# Substitutions in a minibinder against a DUF4376 domain-containing protein

The starting design was a helical minibinder of 73 residues, modeled with its first and third helices against a mostly helical surface of a DUF4376 domain-containing protein from Bacillaceae. Every structure and binding outcome described here was computed rather than measured.

Target sequence: MQKIVTFNKDNEVASVIENVISVTPYLEYVEYVSEDGIGKLEGFENGYIIVDQSIDPSTIPYEEVIEFAKQLKIKELSEECNAKILEGFEYNGDYFDFDYKDQTNFYQQLALLLVDPTIEEVSWKTRNNGIKTFTRDEFIAICKAAEAHKKSKMTKYWFLRDQIINTQYDSISELKSIHFE

Starting design: SAREEARELIFFLLDGLIDLADQASRASSSDDDDFFDFDSDDDFDYDGIDSILEIVLIGMERLEEEEEEEERR

Predicted structure:
Amino acid sequence: MQKIVTFNKDNEVASVIENVISVTPYLEYVEYVSEDGIGKLEGFENGYIIVDQSIDPSTIPYEEVIEFAKQLKIKELSEECNAKILEGFEYNGDYFDFDYKDQTNFYQQLALLLVDPTIEEVSWKTRNNGIKTFTRDEFIAICKAAEAHKKSKMTKYWFLRDQIINTQYDSISELKSIHFE
Amino acid sequence: SAREEARELIFFLLDGLIDLADQASRASSSDDDDFFDFDSDDDFDYDGIDSILEIVLIGMERLEEEEEEEERR
Repeated sequence: MQKIVTFNKDNEVASVIENVISVTPYLEYVEYVSEDGIGKLEGFENGYIIVDQSIDPSTIPYEEVIEFAKQLKIKELSEECNAKILEGFEYNGDYFDFDYKDQTNFYQQLALLLVDPTIEEVSWKTRNNGIKTFTRDEFIAICKAAEAHKKSKMTKYWFLRDQIINTQYDSISELKSIHFE
Repeated sequence: SAREEARELIFFLLDGLIDLADQASRASSSDDDDFFDFDSDDDFDYDGIDSILEIVLIGMERLEEEEEEEERR
């Protein structure tokens, strides 16, 4: 079992939730299940940390609370990165769906082009222009645009993640001000 | 040429699969206990990914065989 320990404006322990079975932690709030039921904490002044039930909250250095908040921010940015990839992409006036199944379908079609040189055209659903027939070369160009879309988002995430890891923050509000876009 | 295209497709497929694996890893890489269902690998078509990798391996093998035959000439 675990504890949720919150901190006040002076970086001192403000409250403790005991006997926590499971948590869903976010930078702005935390949802939890304890022996006493389901709960949610938000509006804490200077963050929180989740520790083993045996830990004395008064021994927790505030620097560990900042490091925990960094992890939560990195997770938030990772999720935003994936969400932006999944929104789809535009190429040459066509919009393409790009959820996980769509990505697998793109790569599967490209793999078929690799092993079957007789395929000269590919029919594909566009979001805004219905089903279109693309030449082999046009479909390869679409796949290149799909990859550029992913790389653009992933590169931005890696840059922000590295920045957060290597920065020493004085407050949780500095972390909250970092946005993927 | 057909072989130049095949090399390009192999590169893009391998690079794309690596990026998809990174995306999957970040979607499922919570250090959380198993108290909540955070298993996001249900969103990925692992059978489809395996099929793609098998086809890529076939393509790589065919390209290698063609290069070996050309060198023996």

On binder helix 1, Leu9, Ile10, Phe12 and Leu13 covered a hydrophobic patch around target Leu110 and Leu114, flanked by salt bridges to target Arg136, Lys144 and Lys151. Farther along, binder Gln23 met target Tyr100, and binder Arg26 reached target Ser78 and Asn82. Helix 3 ran alongside target Tyr107 to Val115. Each design was built on and compared with the best sequence so far, termed the parent sequence.

## Phenylalanine 35 to serine

Following this substitution, the binder was predicted to bind about as strongly as before, and the parent sequence was retained. Binder Phe35, on helix 2, had rested on target Ser22, whereas serine made no lasting contact. Binder Asp19 and Gln23 gained packing against target Lys150.

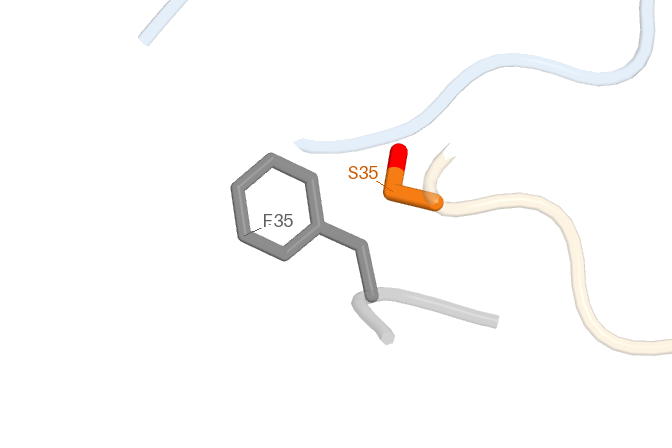
Phenylalanine 35 (gray) to serine (orange), with the old binder superposed on the new pose and no target residue (otherwise blue) near enough to draw. Here and below, any dashes link polar atoms that lie close in one sampled model; a bond that most other predictions lack is treated as absent in the text.

## Aspartate 43 to tryptophan and phenylalanine 44 to leucine

Carrying these loop substitutions, the modeled complex appeared less stable than that of the parent sequence, and both were dropped. Binder Trp43 touched target Tyr100 as aspartate had, but Leu44 lost phenylalanine's contact with that ring. Neither substitution was tested alone.

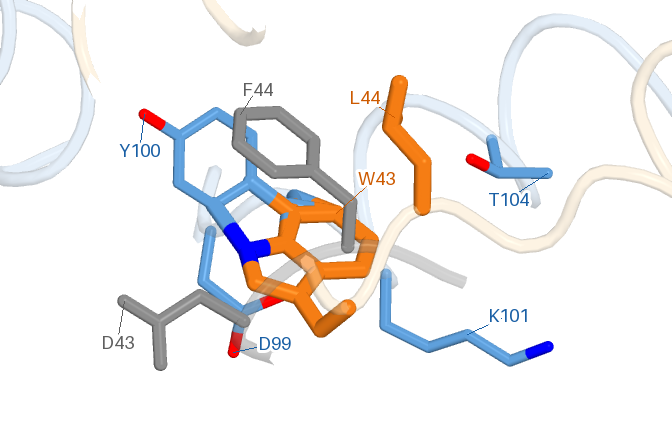
Aspartate 43 to tryptophan and phenylalanine 44 to leucine, with target Asp99, Tyr100, Lys101 and Thr104.

## Glycine 16 and glutamine 23 to phenylalanine, aspartate 32 to leucine and phenylalanine 35 to threonine

When these substitutions were modeled, the complex was greatly destabilized, and the design was discarded. No reliable pose emerged, so its contacts could not be read. Binder Gly16 had lain close to target Tyr107, Glu147 and Lys150, where a large ring may not have fitted.

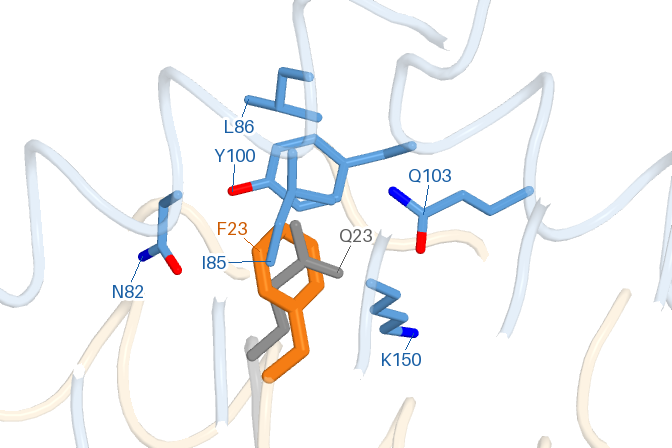
Glutamine 23 to phenylalanine, with target Asn82, Ile85, Leu86 and Tyr100.

## Phenylalanine 35 to histidine

Following this substitution, predicted binding was about the same, and the parent sequence stood. Histidine, like serine, gave up the contact with target Ser22, suggesting that it contributed little.

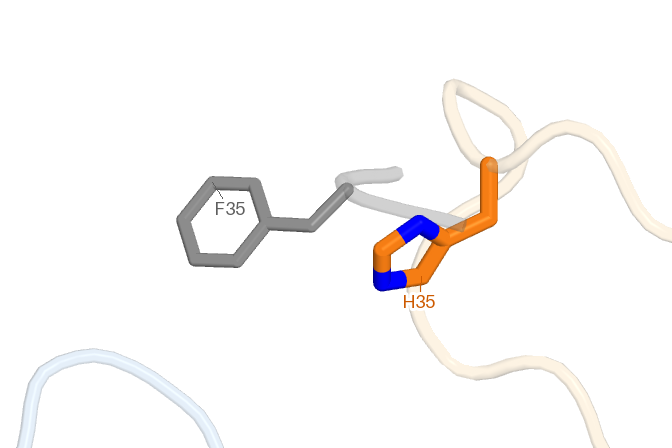
Phenylalanine 35 to histidine, with the old binder superposed on the new pose and no target residue in range.

## Serine 25 to arginine, arginine 26 and phenylalanine 35 to aspartate, and arginine 62 to glutamate

With these substitutions, the computed complex appeared less stable, and none was kept. Binder Arg26 had hydrogen-bonded to target Ser78 and Asn82 and leaned on Tyr157, while binder Arg62 had bonded to the backbone of target Val115. None of the new residues engaged the target steadily, and packing against target Met154 was also lost.

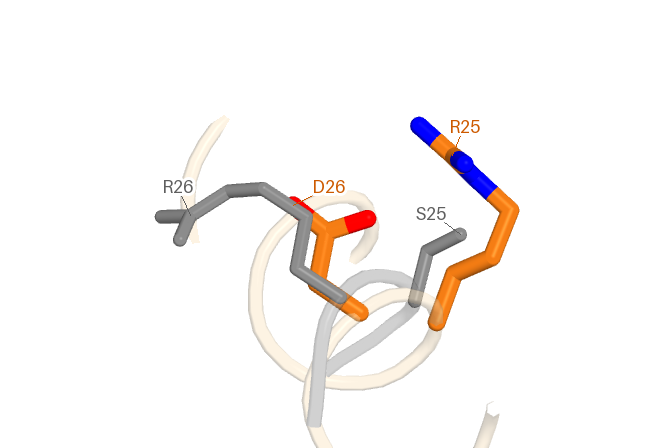
Arginine 26 to aspartate and serine 25 to arginine, with the old binder superposed on the new pose and no target residue in range.

## Leucine 9 to valine

When this substitution was modeled, the complex was greatly destabilized, so leucine stayed. Binder Leu9 had nestled among target Leu110, Leu113, Leu114 and Ile140. Valine reached only Leu110 and Leu114, and binder Leu20 lost contact with target Tyr107. The shorter side chain probably left this hydrophobic pocket underfilled.

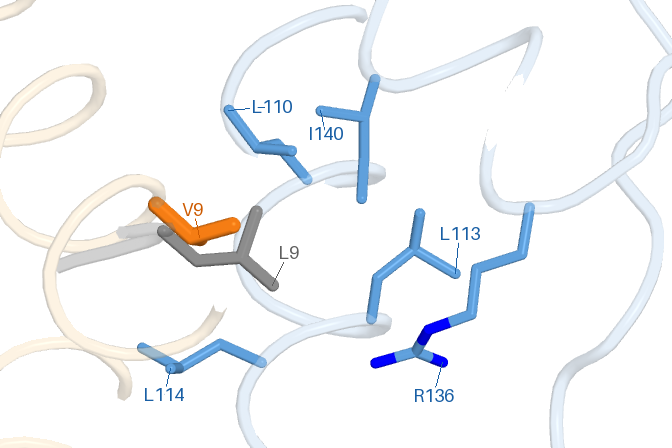
Leucine 9 to valine, with target Leu110, Leu113, Leu114 and Ile140.

## Isoleucine 55 to leucine

Following this substitution, the binder was predicted to bind more strongly, and it became the parent sequence. Leucine kept isoleucine's contacts with target Ala111 and Val115 and added Leu112. Binder Ser51 also gained a hydrogen bond to target Gln108, and binder Ile58 met target Val115. Moving the side-chain branch outward may have seated helix 3 more closely.

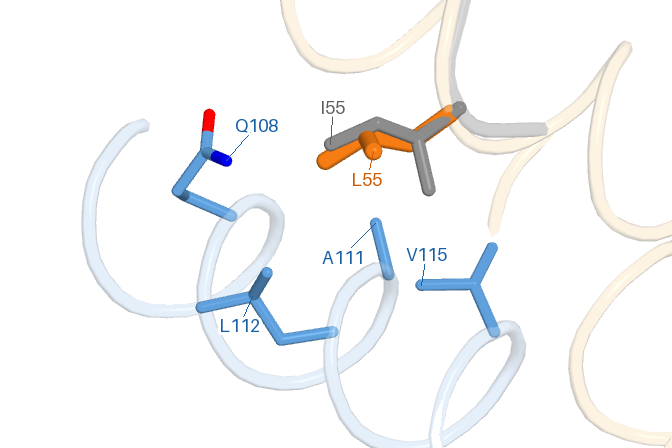
Isoleucine 55 to leucine, with target Gln108, Ala111, Leu112 and Val115.

## Alanine 27 to glycine and phenylalanine 44 to histidine

Carrying these substitutions, the modeled complex appeared about as stable as before, and neither was adopted. Binder position 27 still only grazed the target. Binder His44 lost phenylalanine's contact with target Tyr100, while binder Leu20 gained one, so the Phe44 contact did not seem essential.

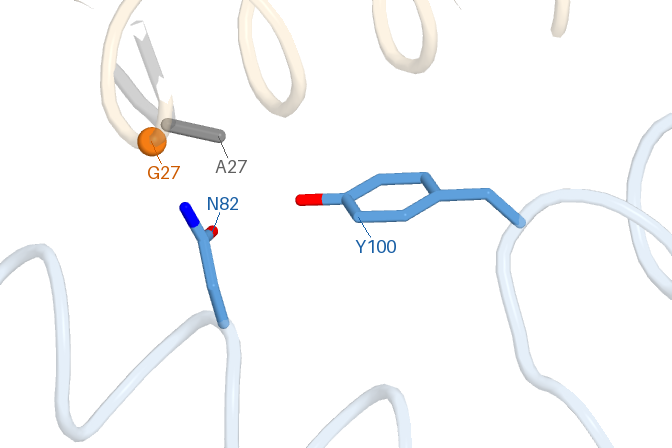
Alanine 27 to glycine, with target Asn82 and Tyr100.

## Glycine 16 to serine and glutamine 23 to methionine

When this pair was modeled, the complex was stabilized, and both entered the parent sequence. Where glycine had hardly made contact, binder Ser16 lay against target Tyr107, hydrogen-bonded to Glu147 and formed a backbone hydrogen bond with Lys150. Binder Met23 retained glutamine's contacts with target Ile85 and Tyr100, exchanged a hydrogen bond to Lys150 for packing, and reached Leu86. Either a small hydroxyl in a tight polar site or a flexible nonpolar chain in a hydrophobic one could have accounted for the gain.

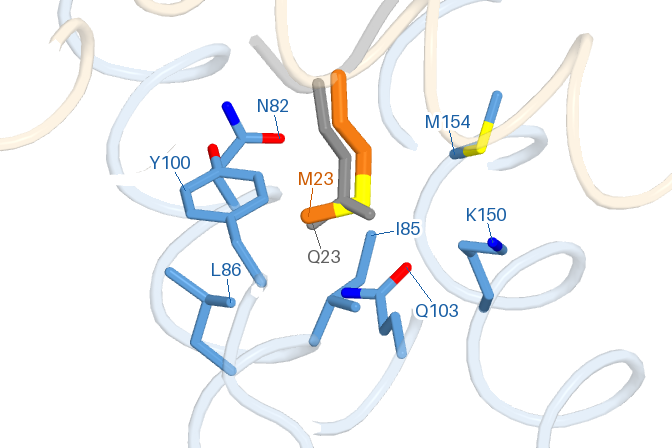
Glutamine 23 to methionine, with target Asn82, Ile85, Leu86, Tyr100 and Lys150.

## Arginine 26 to glutamate

Following this substitution, the binder was predicted to bind more weakly, and arginine was retained. Glutamate still hydrogen-bonded to target Ser78 but lost that residue's backbone, Asn82 and Tyr157. Arginine's length and multiple hydrogen-bond donors probably suited this site better.

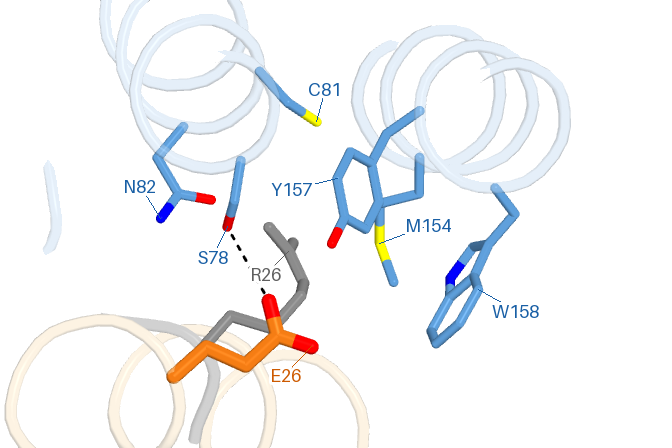
Arginine 26 to glutamate, with target Ser78, Asn82 and Tyr157.

## Leucine 20 to phenylalanine, aspartate 22 to glutamate, alanine 27 to glycine and valine 56 to alanine

Carrying these substitutions, the modeled complex appeared far less stable, and all were dropped. Binder Phe20 kept leucine's partners, Glu22 added target Trp158, Gly27 remained marginal, and Ala56 lost a faint contact with target Leu114. Elsewhere, binder Glu5 lost its salt bridge to target Arg136, and binder Leu9 parted from target Leu113. The contacts at the substituted positions did not explain so large a decline.

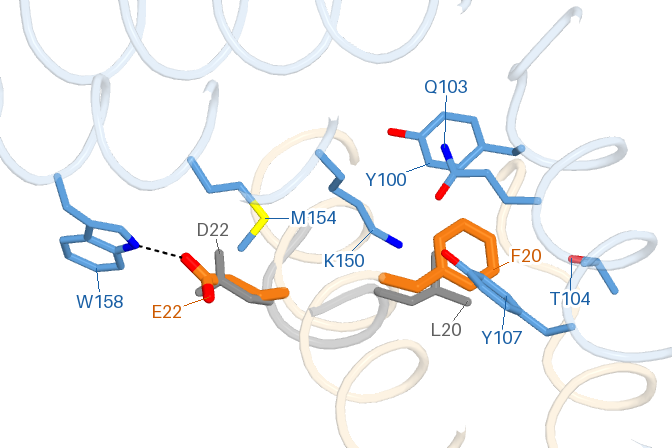
Leucine 20 to phenylalanine and aspartate 22 to glutamate, with target Tyr100, Tyr107, Met154 and Trp158.

## Phenylalanine 12 to leucine, alanine 24 to valine, serine 28 to alanine and glycine 48 to lysine

When these substitutions were modeled, the complex was stabilized, and all were carried forward. Binder Leu12 preserved phenylalanine's contacts with target Leu110, Cys143, Lys144 and Glu147, while binder Ala28 stayed unengaged. At previously idle positions, binder Val24 met target Tyr100, and binder Lys48 lay along target Thr104 and Gln108 and hydrogen-bonded to Asn105. These additions may have outweighed losses at target Lys101 and Leu112, although no substitution was isolated.

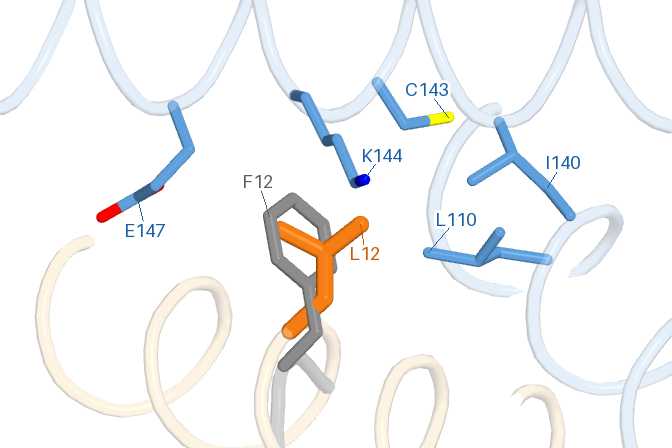
Phenylalanine 12 to leucine, with target Leu110, Cys143, Lys144 and Glu147.

## Aspartate 22 and arginine 62 to glutamate

Following these substitutions, the binder was expected to bind about as strongly as the parent sequence, which was kept. The longer binder Glu22 stayed on target Met154 and added a hydrogen bond to Trp158, while binder Glu62 lost arginine's bond to target Val115. The effects may have been small or offsetting.

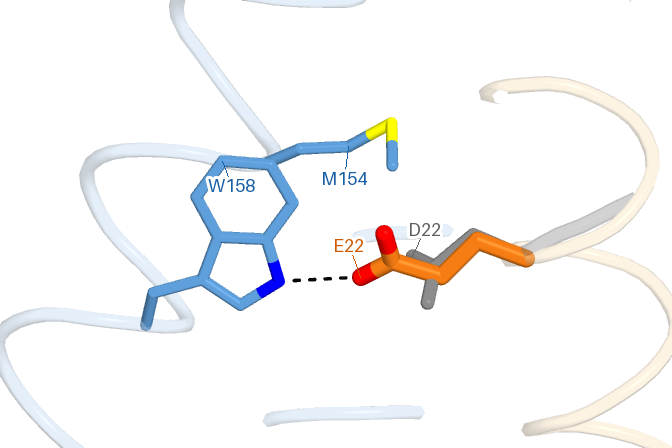
Aspartate 22 to glutamate, with target Met154 and Trp158.

## Leucine 12 to serine and arginine 26 to tyrosine

Carrying this pair, the computed complex appeared far less stable, and the design was rejected. Binder Ser12 replaced leucine's packing with a hydrogen bond to target Glu147. Binder Tyr26 left arginine's partners for target Ile74, and the pose shifted. Lost hydrophobic burial and lost hydrogen bonds could both have contributed.

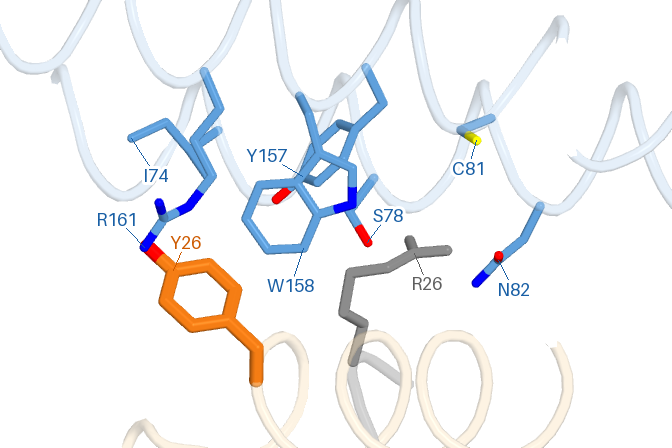
Arginine 26 to tyrosine, with target Ile74, Ser78, Asn82 and Tyr157.

## Arginine 62 to glutamate and glutamate 65 to lysine

When this pair was modeled, the stability of the complex was essentially unaffected, and the parent sequence stood. Binder position 62 again lost its bond to the backbone of target Val115, and position 65 remained out of contact. That bond therefore seemed dispensable.

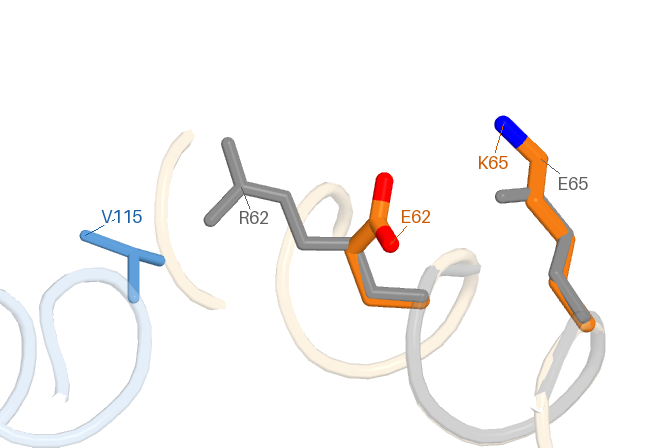
Arginine 62 to glutamate and glutamate 65 to lysine, with target Val115.

## The final design and what the predictions favored

The best design carried Leu12, Ser16, Met23, Val24, Ala28, Lys48 and Leu55. It was predicted to bind far better than the starting design, with a confidently modeled interface.

Final design: SAREEARELIFLLLDSLIDLADMVSRAASSDDDDFFDFDSDDDFDYDKIDSILELVLIGMERLEEEEEEEERR

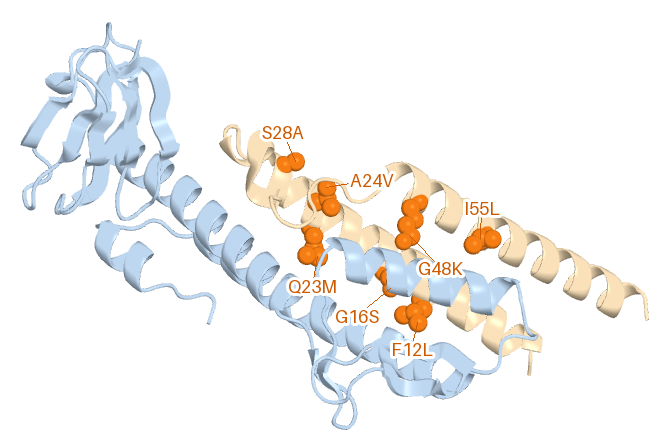
The final complex, with the target pale blue, the binder pale orange and side chains differing from the start as orange spheres.

The predictions favored a hydrophobic face on binder helices 1 and 3 against target Tyr107 to Val115. Single substitutions supported leucine at binder positions 9 and 55, and arginine at 26 beside target Ser78 and Asn82. Grouped substitutions supported a sizeable nonpolar residue at binder position 12, a small polar one at 16, nonpolar residues at 23 and 24 around target Tyr100, and lysine at binder position 48. Binder positions 35 and 62 tolerated change. The predictions disfavored shortening binder Leu9 or replacing Arg26 and, less certainly, placing phenylalanine at 16 or 20 or serine at 12.